# Mutating a minibinder against 5-hydroxyisourate hydrolase

The target is 5-hydroxyisourate hydrolase, an enzyme of uric acid breakdown. The site spans several strands and nearby loops, mixing histidines and other polar residues with hydrophobic side chains.

Target sequence: MGRLTTHVLDTTHGLPGAEIKVELYKVNEDSTEKLATVLTNSDGRTDAPILAGNNFLPGKYQLVFYVADYYKSKGVELDGVPFLDDVVIRFGLDDPDAHYHVPLLVSPYSFSTYRGS

Starting binder, a helical design of 75 residues: MEEEGEEDEEELQFFREAAELALDYASQGRIEQAEAILRFMEWFAEDDVDEDEREEILELIAYVRSRIIEAYKNQ

Predicted structure:
């Protein structure tokens, strides 16, 4: 069945990005609506899909990864206003039966993601 | 006109970026970190990569693995 998952790699330390707060929003024409808040686990994944079941519907969505808080918790010295604060990925879900996996490679100054099918 | 999605190029670029980091760690003798990145690449390729694209990604993974082994032997 259709579901949304993520997997985070902390490229600064070469470790799974564990205990990172991730929020999911539905993006509507004039607003955004928070649908979920999760923490990544010790493998850098979530224990359950971020979105699944009857709520996994076509539409525009947004993931927010709280990476600055994560790096501060790891003892990394960031700028007073961190260059990457939250990492925001806005994307579309089209096929309600598909698995959408949104990975994140992240450091304090860069990130990378892609859309898998 | 080719409709190869930017997603396919972004997927391979994603793995290339991971590979570069792993190789950089390996070149520094940071074998544990290099192996962690390689493991991440392997998990990702197994679960989330279309079969048509897996060959190039698996070749990249194999290359990174071999370079990590060489770095370990030179420790």
């Amino acid at each position: 069945m259709g579901r949304l998952t993520t997997h985070v790699l902390d490229t600064t330390h070469g470790l799974p990005g564990a205990e990172i707060k991730v929020e999911l929003y539905k993006v509507n024409e004039d607003s955004t609506e928070k649908l979920a808040t999760v923490l990544t686990n010790s493998d850098g994944r979530t224990d359950a899909p971020i979105l699944a079941g009857n709520n996994f519907l076509p539409g525009k969505y947004q993931l927010v990864f709280y990476v600055a808080d994560y790096y501060k918790s790891k003892g990394v010295e960031l700028d007073g206003v961190p260059f990457l604060d939250d990492v925001v990925i806005r994307f579309g879900l089209d096929d309600p039966d598909a698995h959408y996996h949104v990975p994140l490679l992240v450091s304090p100054y860069s990130f990378s993601t892609y859309r898998g099918s | 006109m080719e409709e190869e999605g930017e997603e396919d190029e972004e997927e391979l670029q994603f793995f290339r970026e991971a590979a570069e980091l792993a190789l950089d760690y390996a070149s520094q003798g940071r074998i544990e970190q290099a192996e962690a990145i390689l493991r991440f690449m392997e998990w990702f390729a197994e679960d989330d990569v279309d079969e048509d694209e897996r060959e190039e990604i698996l070749e990249l993974i194999a290359y990174v693995r071999s370079r990590i082994i060489e770095a370990y032997k030179n420790q």

All structures here are predicted, and every binding outcome is computed from them rather than measured.

## F15D

Binder F15 sits in helix 1, with no assignable contacts because the starting design has no reliable placement on the target. F15D gives parity in predicted affinity. The placement stays uncertain, and the starting design is kept.

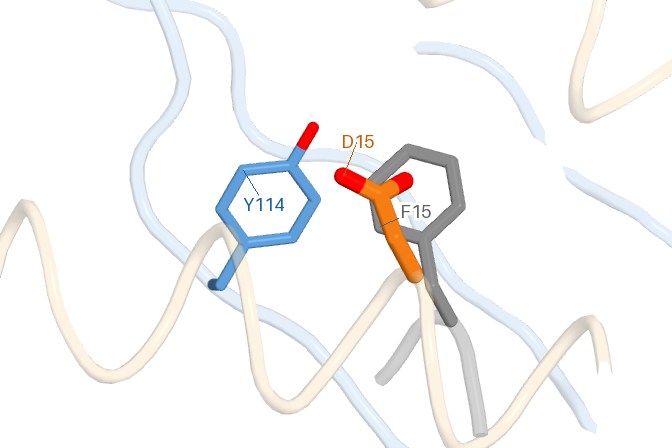
F15D near target Y114, with the old side chain gray, the new one orange and the target residue blue. Only one of the repeated predictions is pictured each time, with dashes for its possible hydrogen bonds; a bond that most other predictions lack is treated as absent in the text.

## E7F

Binder E7, also in helix 1, likewise has no known partner. The predicted affinity class for E7F is unaltered. Trading a charge for an aromatic ring does not settle the docking, and the mutation is dropped.

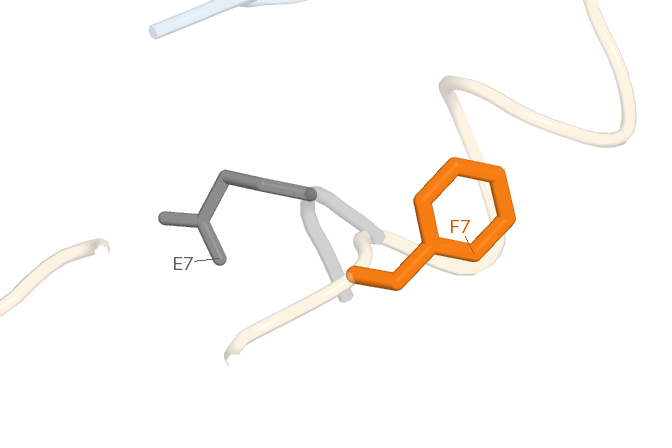
E7F, with the old binder laid onto the new pose and no target residue close enough to draw.

## E11Q

This mutation neutralizes binder E11 in helix 1, whose contacts are also undefined. Its modelled effect on binding is neutral. No dependable pose emerges, so the starting design remains the best design so far.

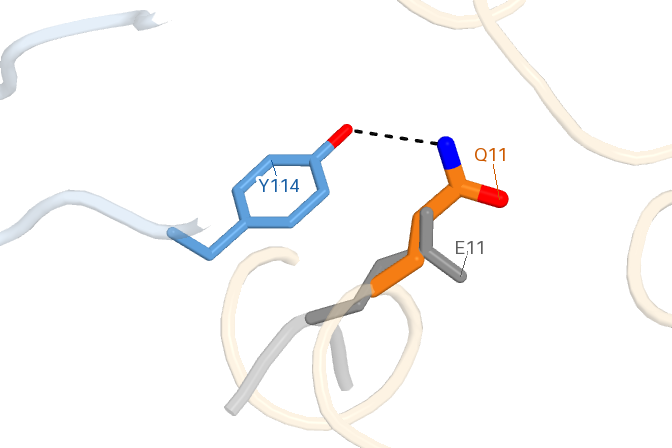
E11Q near target Y114.

## F44E

Binder F44, in helix 2 and without defined contacts, becomes a glutamate. The F44E mutant looks like a large improvement in predicted binding.

The binder now has a defined pose, in which E44 lies against target H7 and H101 and hydrogen-bonds to both. A carboxylate can accept hydrogen bonds from histidines, which probably anchors the helix in a way the phenyl ring cannot. F44E is carried forward.

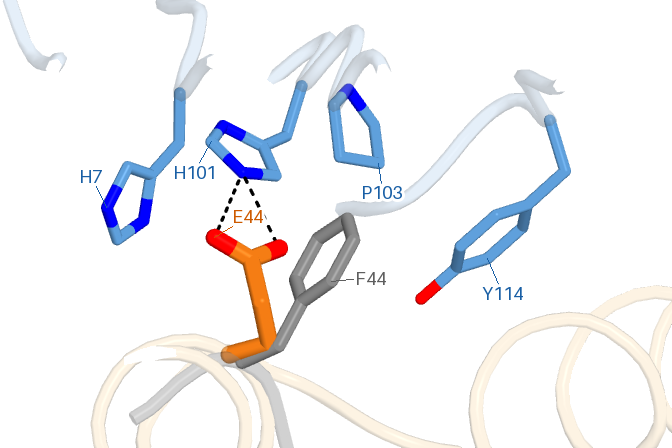
F44E with target H7, H101, P103 and Y114.

## Q33F/E44Y

In binder helix 2, Q33 rests on target G14, while E44 bonds to target H7 and H101. Q33F/E44Y is predicted to be strongly detrimental to binding.

The pose becomes uncertain again, and the mutant is dropped. Losing the carboxylate is a plausible cause, but the ring at position 33 may contribute too.

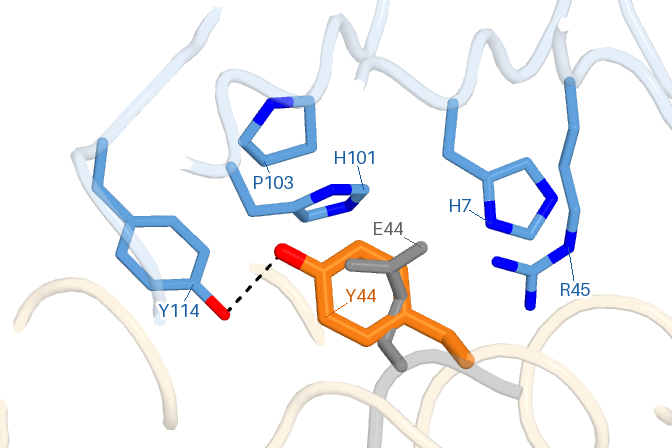
E44Y with target H7, R45, H101, P103 and Y114.

## F14N

Binder F14, in helix 1, nestles among target P103, L105, S112, T113 and Y114. F14N brings a large loss in predicted affinity.

The binder can no longer be placed reliably. A small, polar asparagine probably cannot cover this partly hydrophobic patch as the ring does, and F14 stays.

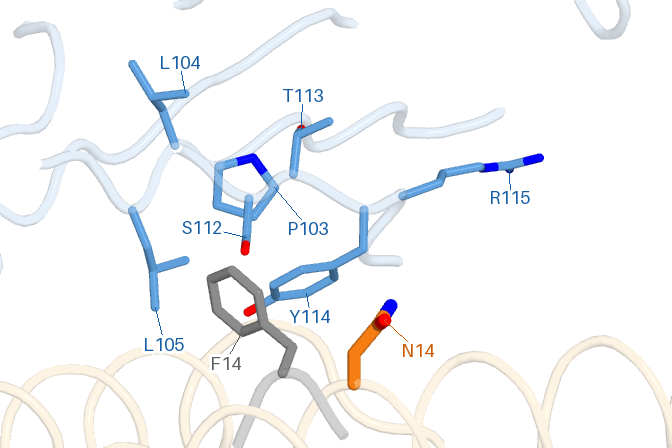
F14N among target residues including P103, L105, S112, T113 and Y114.

## E17D/A36F

Binder E17 in helix 1 hydrogen-bonds to target S112, and A36 in helix 2 grazes target G14. Predicted affinity for E17D/A36F is compromised.

The shorter D17 loses the bond and only brushes target L105 and S112, while F36 meets target L9, L15 and P16. Either lost reach or added bulk could be responsible. Neither mutation is kept.

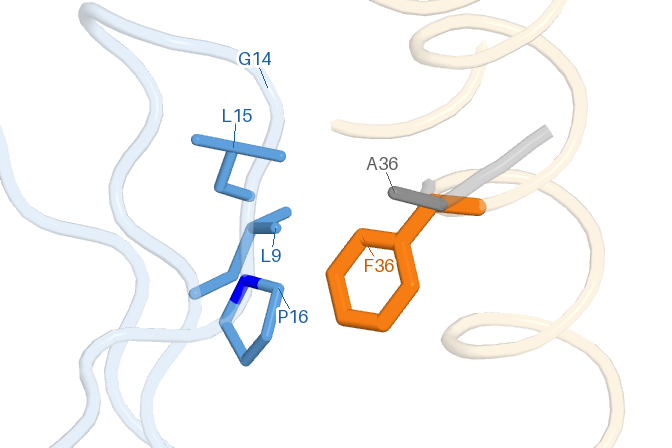
A36F with target L9, G14, L15 and P16.

## Q33H

Binder Q33, resting on target G14, now changes alone. Judged against the best design so far, the effect of Q33H is a reduction in predicted binding.

The pose loses its definition. A rigid ring may fit beside this target loop less easily than a flexible glutamine, so Q33 is retained.

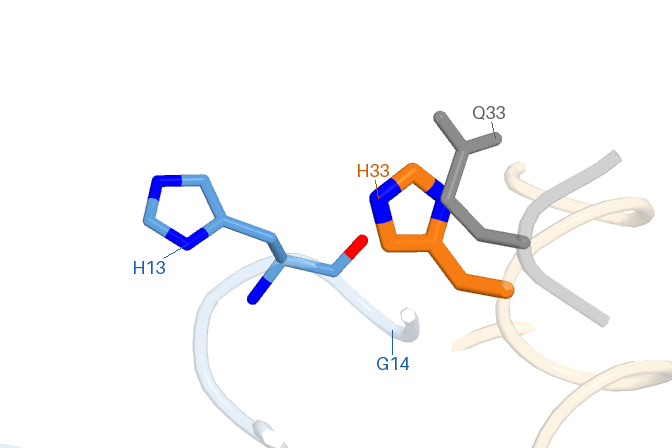
Q33H beside target H13 and G14.

## D48H

Binder D48, at the end of helix 2, touches target S117 and bonds to it through the binder backbone. The D48H mutant looks like a large step forward in modelled binding.

H48 keeps those contacts, adds a hydrogen bond to the S117 backbone and leans on target H101. Elsewhere, binder E11 gains a hydrogen bond to target Y114, and binder E17 reaches target L105. The ring may seat the helix better, and removing a negative charge near binder E44 may also help. D48H joins F44E.

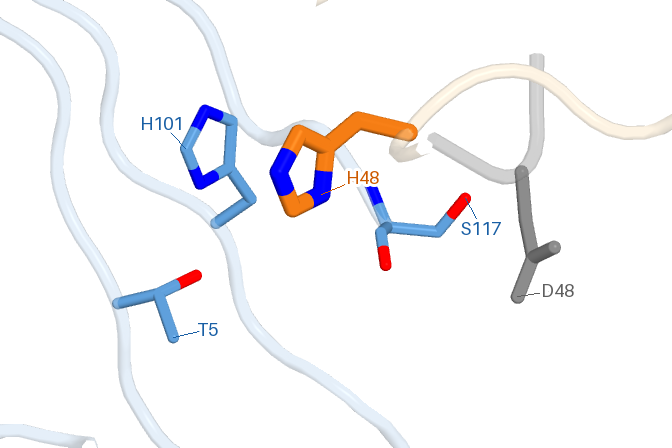
D48H with target T5, H101 and S117.

## L60I

Binder L60 lies in helix 3 and makes no consistent contact with the target. L60I is predicted to be neutral for binding.

I60 also stays out of the interface. Binder H48 loses its side-chain bond to the backbone of target S117, suggesting that this bond matters little. L60 stays.

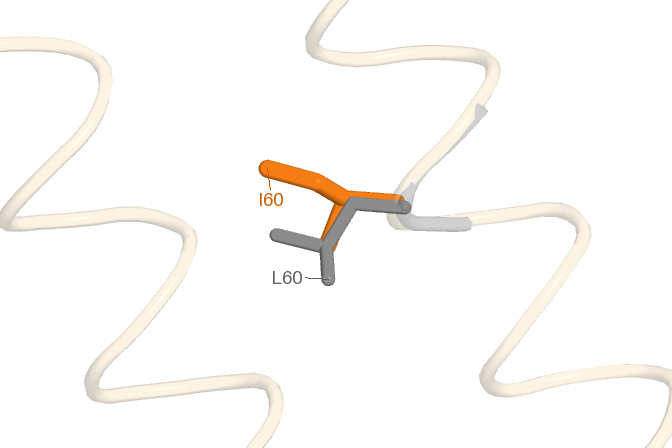
L60I, with no target residue near enough to draw.

## E11Q on F44E/D48H

Binder E11 now lies against target Y114 and hydrogen-bonds to it. On this background, E11Q leaves predicted affinity level.

Q11 keeps the packing without the bond, and binder H48 again loses its side-chain bond to target S117. Neither bond appears essential. E11 is retained.

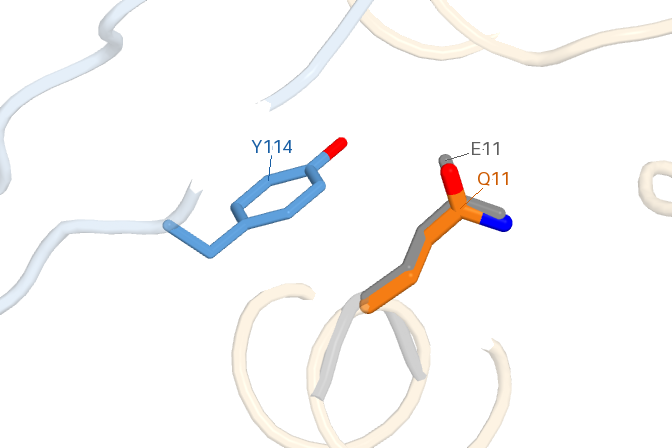
E11Q beside target Y114.

## W43E

Binder W43, in helix 2, lies across target H7 and R45. The computed affinity class for W43E is unaltered.

E43 still touches H7 and forms a salt bridge with R45, but it also approaches the negative charge of target D43. Repulsion and lost ring packing may offset the new attraction. W43 stays.

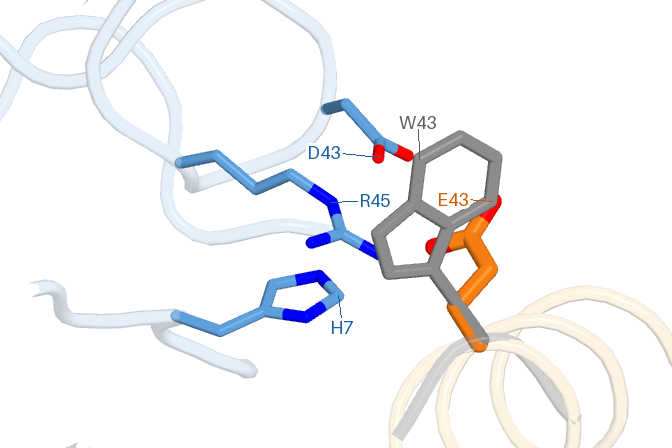
W43E with target H7, D43 and R45.

## F40M

Binder F40, in helix 2, covers target H7, L9 and L105. The effect of F40M on predicted binding is a large reduction.

M40 reaches H7 and L9 but misses L105. Binder E11 also loses its bond to target Y114, and binder E17 its contact with L105. Hydrophobicity alone seems insufficient without the breadth of the ring, and F40 is kept.

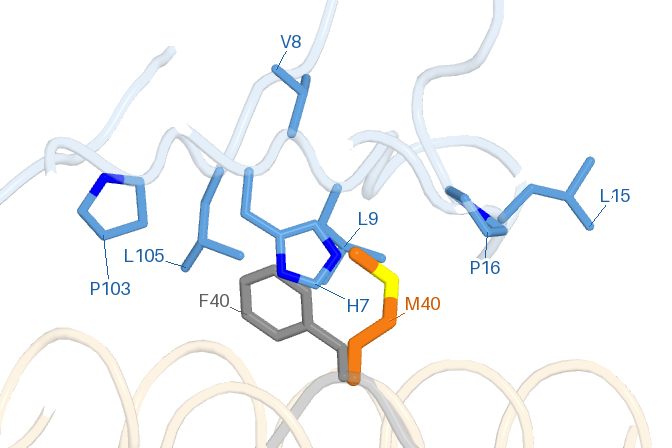
F40M among target residues including H7, L9 and L105.

## I37V

Binder I37, in helix 2, sits against target L9. In the predictions, the I37V mutant looks like a wash.

V37 preserves that contact, so the extra carbon of isoleucine seems dispensable. The mutation is not carried forward.

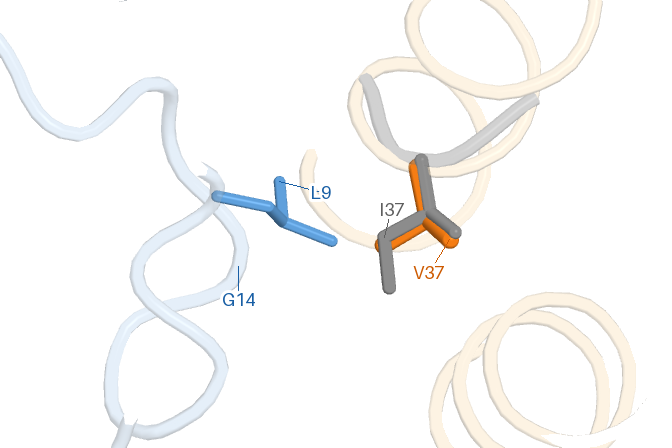
I37V with target L9 and G14.

## Q33R/V49H

Binder Q33 rests on target G14, and V49, in the loop after helix 2, skims target Y114 and S117. Q33R/V49H is predicted to be highly detrimental to binding.

R33 hydrogen-bonds to the backbone of target T12 and H13 and contacts H13 and G14, while H49 has no lasting partner. Binder E44 and H48 both stop packing against target H101, and binder E17 leaves target L105. The binder may shift at the expense of more valuable contacts, though neither mutation can be singled out. Both are dropped.

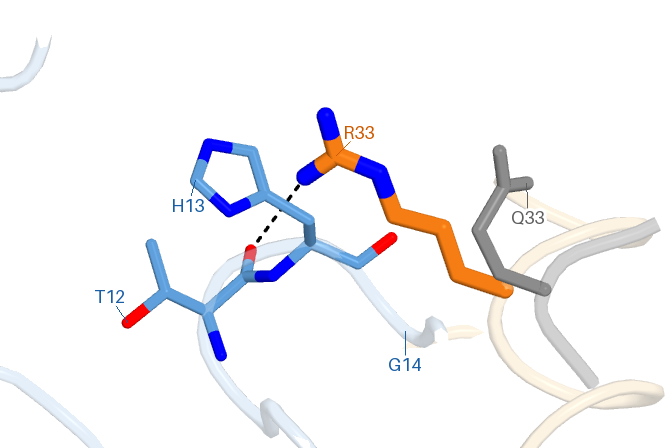
Q33R with target T12, H13 and G14.

## L21V/D47N

Binder L21 in helix 1 contacts target T11, and D47 in helix 2 lightly brushes target R45 and S117. L21V/D47N yields a gain in predicted affinity.

V21 still meets T11, and N47 just grazes S117. Binder A18 replaces E17 against target L105, and binder H48 loses its side-chain bond to S117. A smaller residue might let helix 1 settle closer, or removing a charge might help, but the contacts do not clearly explain the gain. Both mutations are carried forward.

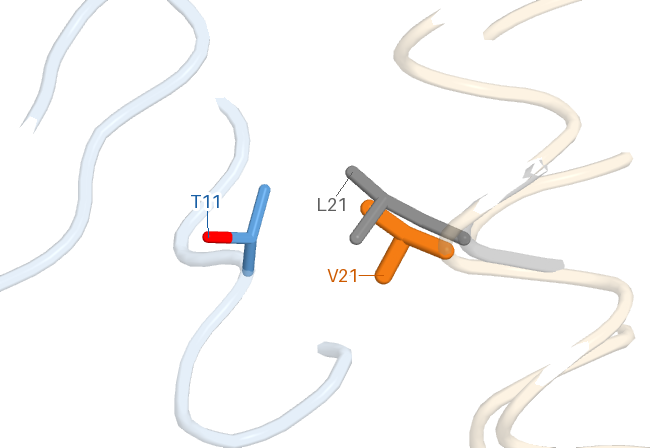
L21V beside target T11.

## D50Y

Binder D50, in the loop after helix 2, makes only glancing contact with target S117. The expected affinity for D50Y is unaltered.

Y50 hydrogen-bonds to target R115 and lies along G116 and S117. These contacts may be too peripheral to matter, and D50 stays.

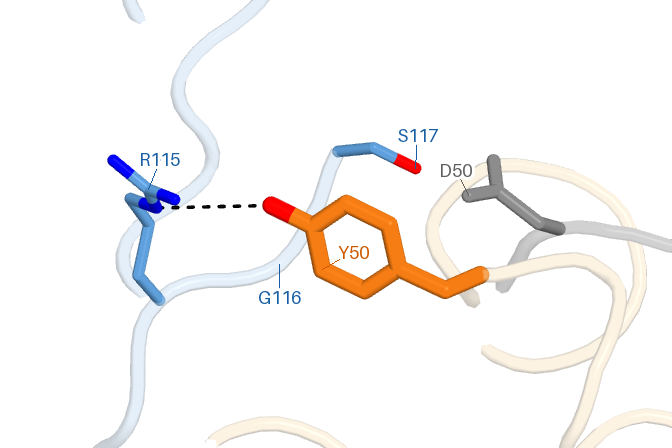
D50Y with target R115, G116 and S117.

## E11A/F40A

Binder E11 touches and bonds to target Y114, while F40 spans target H7, L9 and L105. Against the best design so far, E11A/F40A causes a large reduction in modelled binding.

A11 touches Y114 without the bond, and A40 retains only L9. The earlier E11Q and F40M results point to the missing ring as the likelier cause, although this mutant does not separate the two changes. It is dropped.

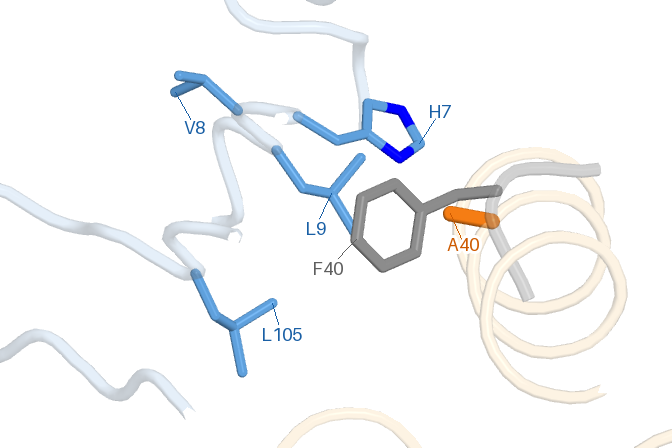
F40A with target H7, V8, L9 and L105.

## F44E/D48H/L21V/D47N

The best design overall carries these four mutations. Its predicted binding is far better than that of the starting design, and its interface is modelled with confidence.

Final sequence: MEEEGEEDEEELQFFREAAEVALDYASQGRIEQAEAILRFMEWEAENHVDEDEREEILELIAYVRSRIIEAYKNQ

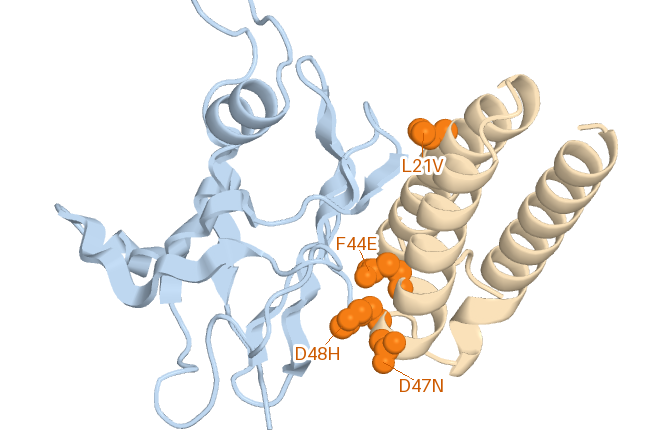
The final complex, with the target pale blue, the binder pale orange and side chains that differ from the start as orange spheres.

The predictions favor a binder that pairs aromatic packing with partners for the target's histidines. Binder positions 14 and 40 do best with phenylalanine, the first covering the target patch around P103, L105 and Y114, and the second spanning target H7, L9 and L105. Glutamate at binder position 44 bonds to target H7 and H101, and histidine at 48 bridges target H101 and S117.

Around this core, the predictions favor binder Q33 beside target G14, and V21 with N47 as a pair. Binder positions 11, 37, 43, 50 and 60 tolerate the single mutations tried.

They argue against replacing either phenylalanine with a slimmer side chain, putting a ring at binder position 33, or gaining peripheral hydrogen bonds while giving up packing against target H101.